User: How can a small helical binder cover a site that mixes greasy methionines and aromatic rings with charged side chains and exposed backbone? Burying the former is favorable, but polar groups that lose water need new partners. The target is a nuclear transport factor 2 family protein from Actinomycetes.

Target sequence: MGYQPSDEDLKSVEAWFAEYDALAEQGAIEQLADLAVFPMNLATDVPGGRAAVRQWTREEYVEAMRQAMGGGTAGLDLRSVRTPHFVSENLVVVETEATMTVDGRTESMSYVDLLVRTEDGWAFQTMVQGGWGHGWPVAKRG

Starting 66-residue minibinder: SEYLENLARTVRSDVAEASAGRLTADEIERRISEGMQALLAFVTFYHVSAEQVRQVADALKELMRR

The two are predicted to dock like this:
Amino acid sequence: MGYQPSDEDLKSVEAWFAEYDALAEQGAIEQLADLAVFPMNLATDVPGGRAAVRQWTREEYVEAMRQAMGGGTAGLDLRSVRTPHFVSENLVVVETEATMTVDGRTESMSYVDLLVRTEDGWAFQTMVQGGWGHGWPVAKRG
Amino acid sequence: SEYLENLARTVRSDVAEASAGRLTADEIERRISEGMQALLAFVTFYHVSAEQVRQVADALKELMRR
């Protein structure tokens, strides 16, 4: 790894995720979309032992998030541990380990995102997540 | 969402099969793990706190009691 991030670099990514997580908790879909670059790349598993790559427009992102959200609290214990890897000053690959606990049973998964520095700050440009089993989320089917 | 509705139906079917004695303990454990992984993948991708997530979680809790 050629680039060595400063403490300021690391704190900027940490602060960005603190904002991202707060907006996600609030269900602030339009503000979450402001934290991404569009078209946004998505890569995931699909049935048949393959991967699919797709690009979403802002409108597709917002619609998908609106269809996924509803009322009420799920009662899930969900936490994430993020490990940033600076590829360069302006490009950060973030590994996330997400852990969910339901009634004392714990499961974990890992995924990867690309953050890019823009004139407005950090933004998601690519999301890579395996483990769907059934292809892309419902936005295409609904 | 349709994904979560289908997942909830799948887990409730697993509950019914477990209650009828048609699943071994190992099969029940595998079904719990699969349901949890599917739910986790969905909620991490969409950052959702939805009634449908609650329905899946409730079905998983019932399966875990078996």

Reply: Every structure and outcome here is a computational prediction, with no assay behind it. Mutations are always in the binder, and each design is compared with the baseline, the best design so far.

User: Binder L39, in helix 2, rests against target M100. Quick sanity check on L39F: gain, loss, or wash?

Reply: A predicted wash. The ring keeps target M100 and reaches L76, while binder L40 picks up target A98. Leucine apparently already supplies enough hydrophobic bulk, and the baseline keeps it.

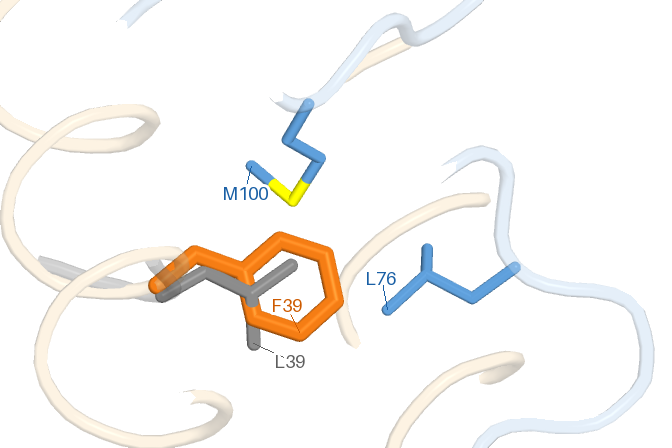
L39F beside target L76 and M100, with the old side chain gray, the new one orange and target residues blue. These views use one predicted model apiece and draw its polar contacts as dashes; the discussion ignores those that don't recur across predictions.

User: Binder V48, in the loop after helix 2, touches target A68. Explain what V48G does to binding.

Reply: It greatly enhances predicted binding. The glycine backbone hydrogen-bonds to the backbone of target G70 and G72, although binder H47 loses its hydrogen bond to target Y20. With no side chain, glycine probably lets the loops approach and adopt angles that valine resists. V48G joins the baseline.

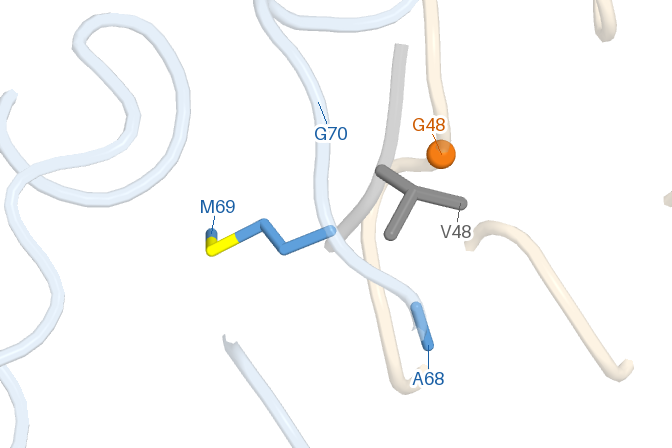
V48G with target A68, M69 and G70.

User: Binder S1 grazes target Q67 and A68, and Y3 in helix 1 lies against target W132. Does binding survive S1V with Y3I intact?

Reply: No, it is predicted to weaken. Valine settles onto target Q67 and A68, isoleucine shifts to W136 and P137, and binder H47 regains its bond to target Y20. Losing the aromatic pairing may outweigh these additions, though either mutation could be responsible. Neither is kept.

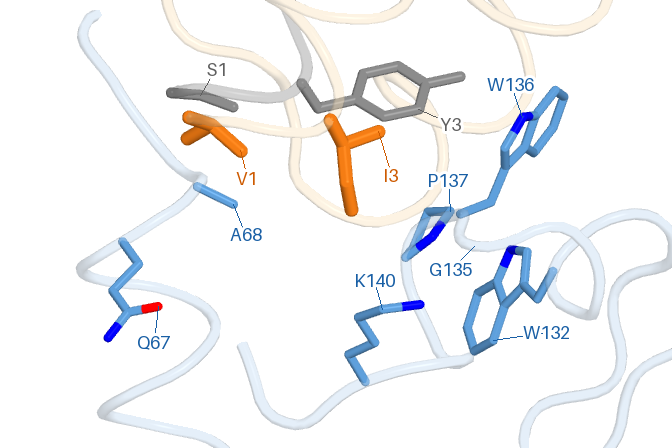
S1V and Y3I with target Q67, A68, W132, W136 and P137.

User: Binder V53, in helix 3, contacts target L76. Is V53F expected to increase affinity?

Reply: No; a decrease is expected, so valine stays. Phenylalanine still meets target L76, and binder F45 and H47 add contacts with target Q129 and Y20, respectively. The contacts do not explain the loss.

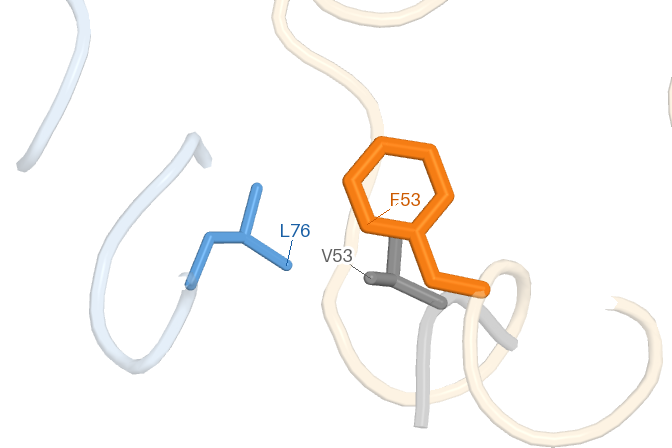
V53F with target L76.

User: And V53I, at that same contact with target L76: gain, loss, or wash?

Reply: A predicted loss, even though isoleucine touches both target A74 and L76. Both larger replacements fare worse, suggesting that compact valine suits the available space. It remains in the baseline.

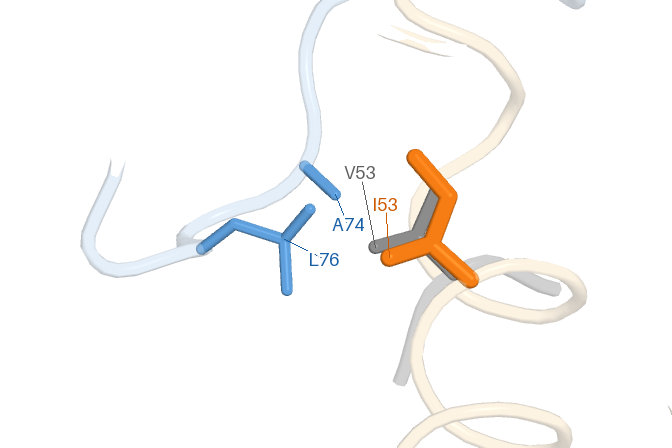
V53I with target A74 and L76.

User: In helix 2, M36 lies across target M100, V102, R105 and E107, while binder F45 meets target W56, M127 and P137. What do M36F and F45T do together?

Reply: They impair predicted binding and are dropped. Binder F36 keeps the same partners, T45 hydrogen-bonds to target Q129 and touches W132, and binder V43 leaves target L76. Removing a ring from a hydrophobic pocket is a plausible cost, but the two effects cannot be separated.

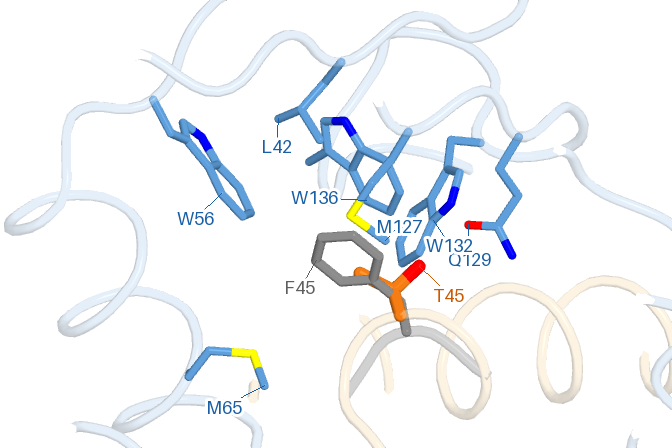
F45T with target W56, M127, Q129 and W132.

User: In the binder loop, H47 touches target A24 and M69, and G48 bonds to the backbone of target G70 and G72. Does binding survive H47S with G48I?

Reply: No, it weakens sharply in the prediction. Serine retains only target M69, while isoleucine loses the backbone bonds and merely brushes A68 and M69. A branched side chain at 48 may hold the loops apart again, though losing histidine could also matter. The baseline stands.

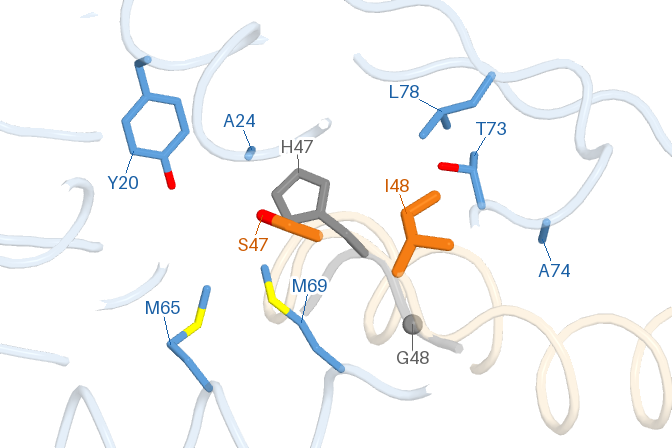
H47S and G48I with target Y20, A24, M65 and M69.

User: Binder L40, in helix 2, nestles against target A98, M100, S108 and M109; R65 in helix 3 has no steady partner. Should L40R with R65K increase affinity?

Reply: No; a large decrease is expected, and neither is kept. No reliable bound arrangement emerges, so new contacts cannot be described. Placing arginine's charge in a largely nonpolar patch is the likelier problem.

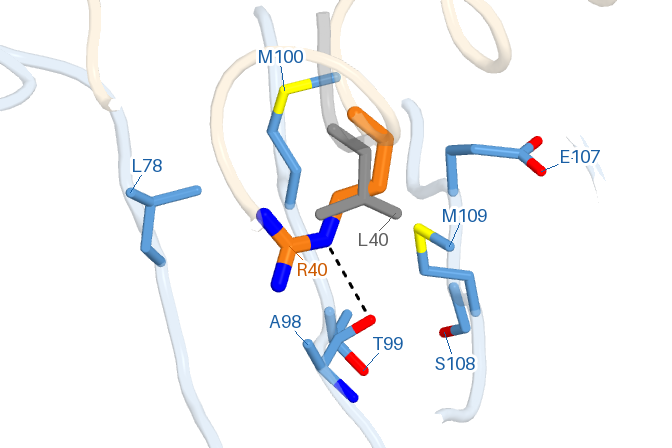
L40R with target A98, M100, S108 and M109.

User: Binder E29, in helix 2, forms a salt bridge with target R105, and M64 in helix 3 touches target V102 and R105. E29D with M64I: gain, loss, or wash?

Reply: A predicted gain, and both enter the baseline. Aspartate keeps the salt bridge, and isoleucine adds target D103 to methionine's partners. Binder M36 gains target T106, while binder V43 loses target L78. Shorter, less flexible side chains may sacrifice less freedom on binding, but neither earns the credit alone.

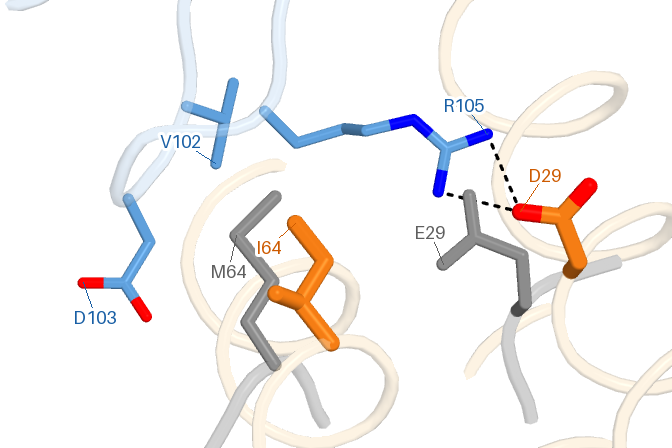
E29D and M64I with target V102, D103 and R105.

User: Binder Y46 ends helix 2 against target A64, M65, A68 and P137, hydrogen-bonding to the P137 backbone. Explain what Y46M does.

Reply: It severely impairs modelled binding. Methionine keeps target A64, M65 and A68 and reaches W136, but loses P137. Binder G48 also loses its bond to target G70, despite new backbone bonds elsewhere. Tyrosine's rigid ring and hydroxyl probably anchor this end of the helix, and it stays.

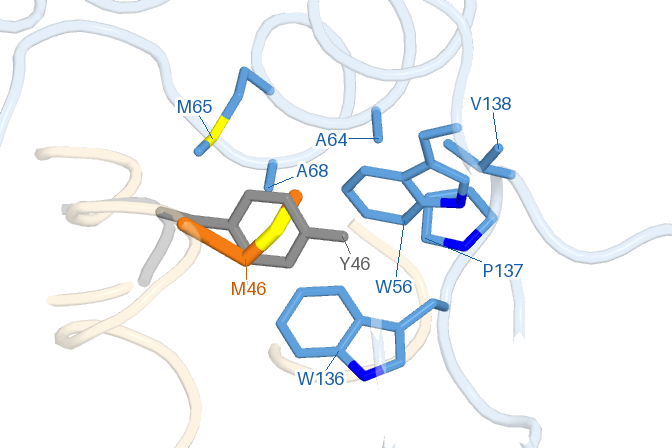
Y46M with target A64, M65, A68, W136 and P137.

User: Binder T44, in helix 2, touches target Y111 and hydrogen-bonds to Q129. Does binding survive T44V intact?

Reply: Yes, essentially intact by prediction. Similarly shaped valine lacks the hydrogen bond but contacts target M109 and Y111. Extra nonpolar packing may offset the missing hydroxyl. The baseline retains threonine.

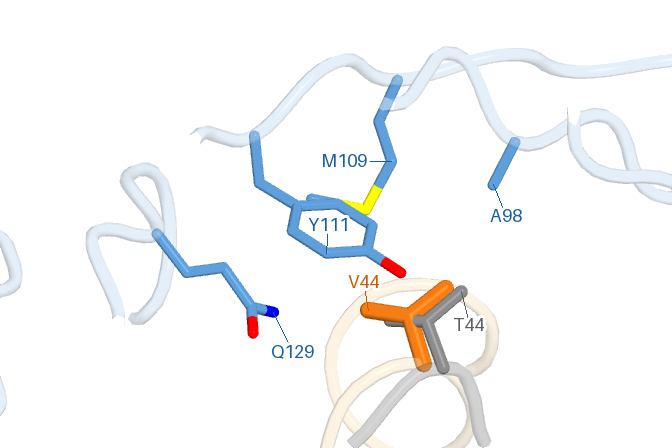
T44V with target A98, M109, Y111 and Q129.

User: Along the same helix, binder L39 leans on target M100, and binder F45 contacts target L42, W56, M127 and W136. Is L39P with F45Y expected to raise affinity?

Reply: No; a large decrease is expected, and both are dropped. The binder's placement is too uncertain to assign contacts. Proline lacks the backbone NH that a helix needs and probably distorts it, while tyrosine's hydroxyl may sit poorly in the nonpolar pocket.

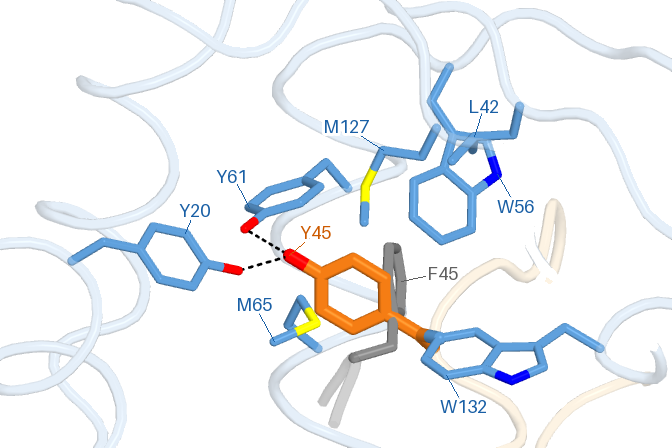
F45Y with target L42, W56, M127 and W132.

User: Binder D29 pairs with target R105, while E34, also in helix 2, has no lasting target contact. D29L with E34Q: gain, loss, or wash?

Reply: A predicted loss. Leucine only skims target R105, and glutamine still has no steady partner. The lost salt bridge is the likeliest cause, although both mutations remove negative charge. Neither carries forward.

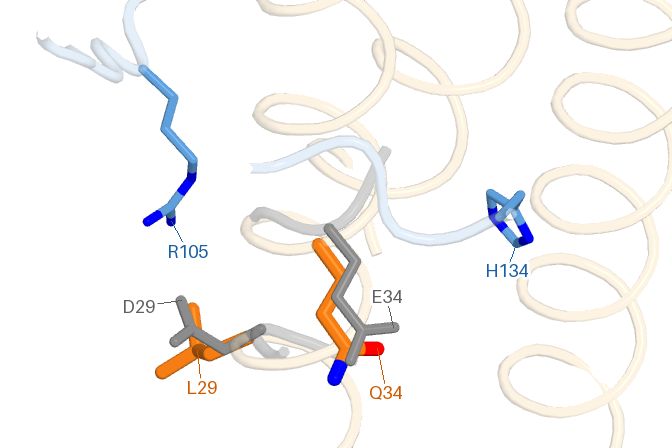
D29L and E34Q with target R105 and H134.

User: Binder H47 sits against target A24 and M69, and binder R65 now forms a salt bridge with target D103. What do H47M and R65Y do to binding?

Reply: They strongly impair predicted binding, leaving the baseline unchanged. Methionine contacts target A24, L32 and M65, and tyrosine touches D103 without pairing charges. Binder G48 loses its bond to target G70. A displaced loop and the missing salt bridge could both contribute.

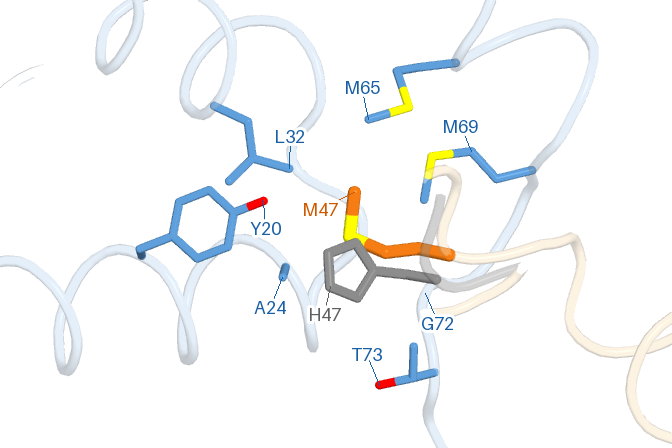
H47M with target A24, L32, M65 and M69.

User: Binder G48 bonds to the backbone of target G70, and binder S49 lightly brushes target A68, G70 and G72. Does binding survive G48T with S49L?

Reply: No, it is computed to weaken greatly, and both are discarded. Threonine meets target M69 and leucine meets T73, but the backbone bond disappears. As with valine and isoleucine, branching at 48 may obstruct close approach, though leucine's share is unknown.

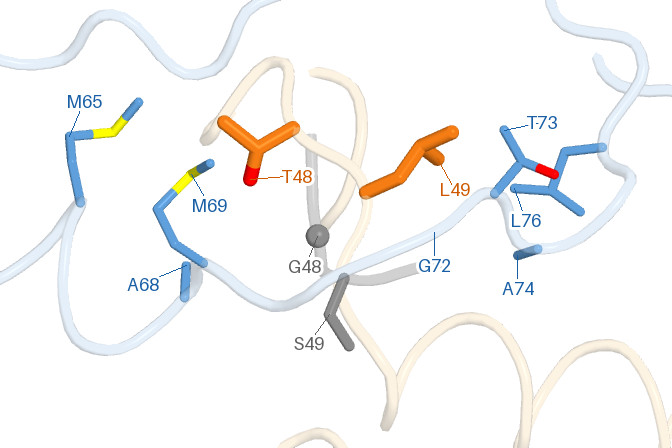
G48T and S49L with target A68, M69, G72 and T73.

User: Binder Y46 contacts target A64, M65 and A68 and bonds to P137; binder H47 contacts target A24 and M69. Should Y46F with H47P increase affinity?

Reply: No; a decrease is expected. Phenylalanine keeps the target helix contacts and reaches V138 but cannot bond to P137. Proline makes only glancing contact, and binder A41 loses its backbone bond to target Q129. The missing hydroxyl and proline's constrained backbone are both plausible costs. The baseline holds.

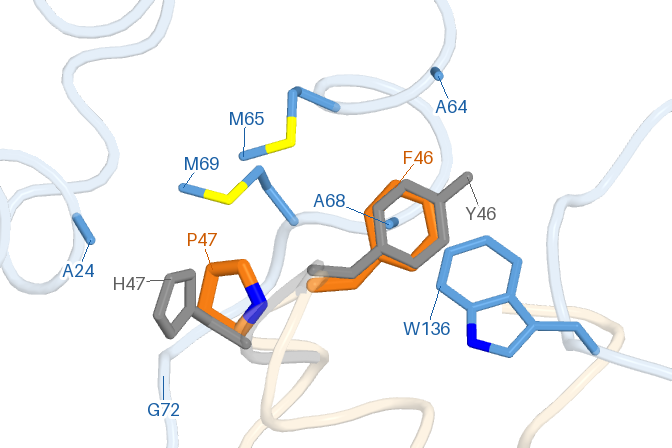
Y46F and H47P with target A24, A64, M65, A68 and M69.

User: Binder F45 sits among target L42, W56, M127 and W136. Quick check on F45G: gain, loss, or wash?

Reply: A large predicted loss. Glycine scarcely reaches target M65, Q129 and W132, and binder G48 loses its bond to target G70. Removing the ring probably leaves the pocket empty and loosens the helix. Phenylalanine stays.

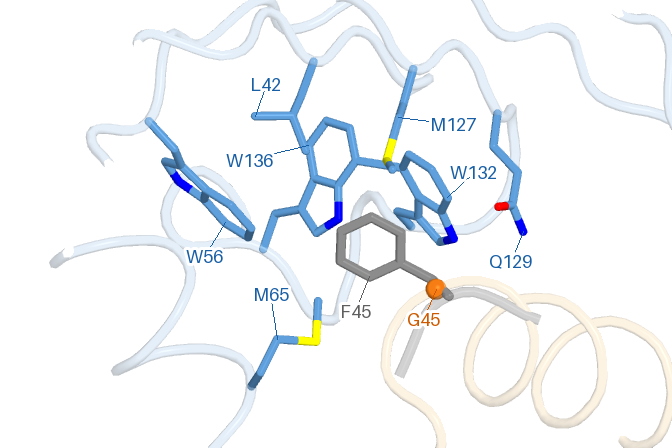
F45G with target L42, W56, M127, W132 and W136.

User: Binder V43, in helix 2, touches target T73 and L76, and binder H47 touches target A24 and M69. Explain what V43I and H47K do.

Reply: They impair predicted binding, so neither is kept. Isoleucine shifts to target L78, while lysine lies against Y20 and hydrogen-bonds to Y111. Binder G48 again loses target G70. Partly burying lysine's charge may cost more than the new bond returns, though added bulk at 43 could contribute.

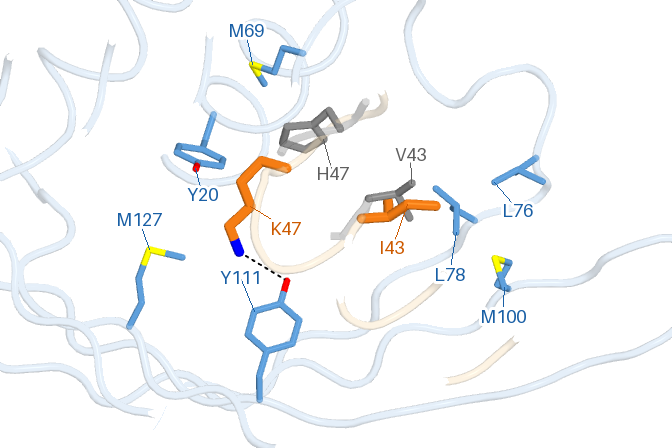
V43I and H47K with target Y20, M69, L76, L78 and Y111.

User: In the binder loop, S49 and A50 only graze target G70 and G72, with the serine also brushing A68. Does binding survive S49G with A50G intact?

Reply: Yes, and it is predicted to improve, so both join the baseline. Binder G49 makes backbone hydrogen bonds with target M69 and G72, and binder G50 with target G72, while the bond from position 48 to target G70 goes. Binder L39, V43 and H47 gain target L76, L78 and Y20, respectively. Together the glycines probably let the loop follow the target's backbone more closely.

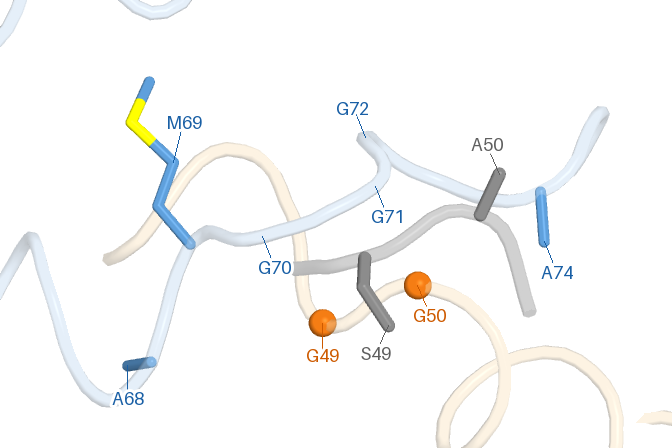
S49G and A50G with target M69, G70, G71 and G72.

User: Which design is best overall?

Reply: The one carrying E29D, V48G, S49G, A50G and M64I. Its predicted binding is far better than that of the start, and its interface is modelled with confidence.

Final sequence: SEYLENLARTVRSDVAEASAGRLTADEIDRRISEGMQALLAFVTFYHGGGEQVRQVADALKELIRR

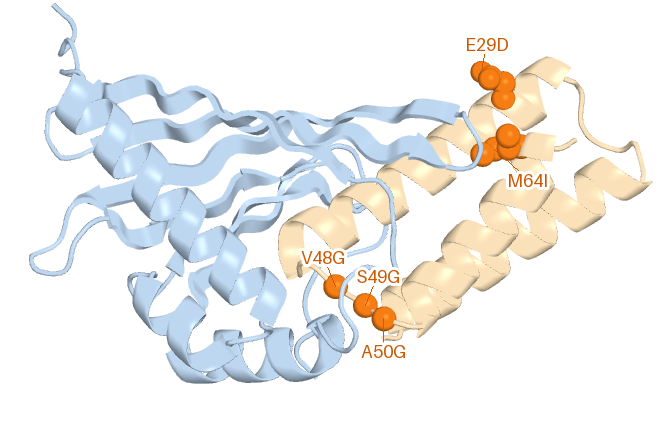
The final complex, with the target pale blue, the binder pale orange and side chains that differ from the start as orange spheres.

User: What does this target want from a binder?

Reply: The predictions favor a hydrophobic face on helix 2, with M36, L39, L40 and V43 against the target's strands and nearby loop. That helix ends in two aromatic anchors: F45 in the pocket around target W56, and Y46, which also bonds to target backbone. Position 39 tolerates phenylalanine, and 44 tolerates valine.

In the binder loop, they favor H47 followed by glycines at 48 to 50, allowing backbone to pair with backbone. Around target R105 and D103, they favor binder D29 and I64 together, with R65 supplying another salt bridge.

They disfavor removing the rings at 45 or 46, branching at 48 and enlarging V53. On the less certain evidence of paired mutations, they also argue against charge at 40, proline within helix 2, replacing H47 and losing the acid at 29.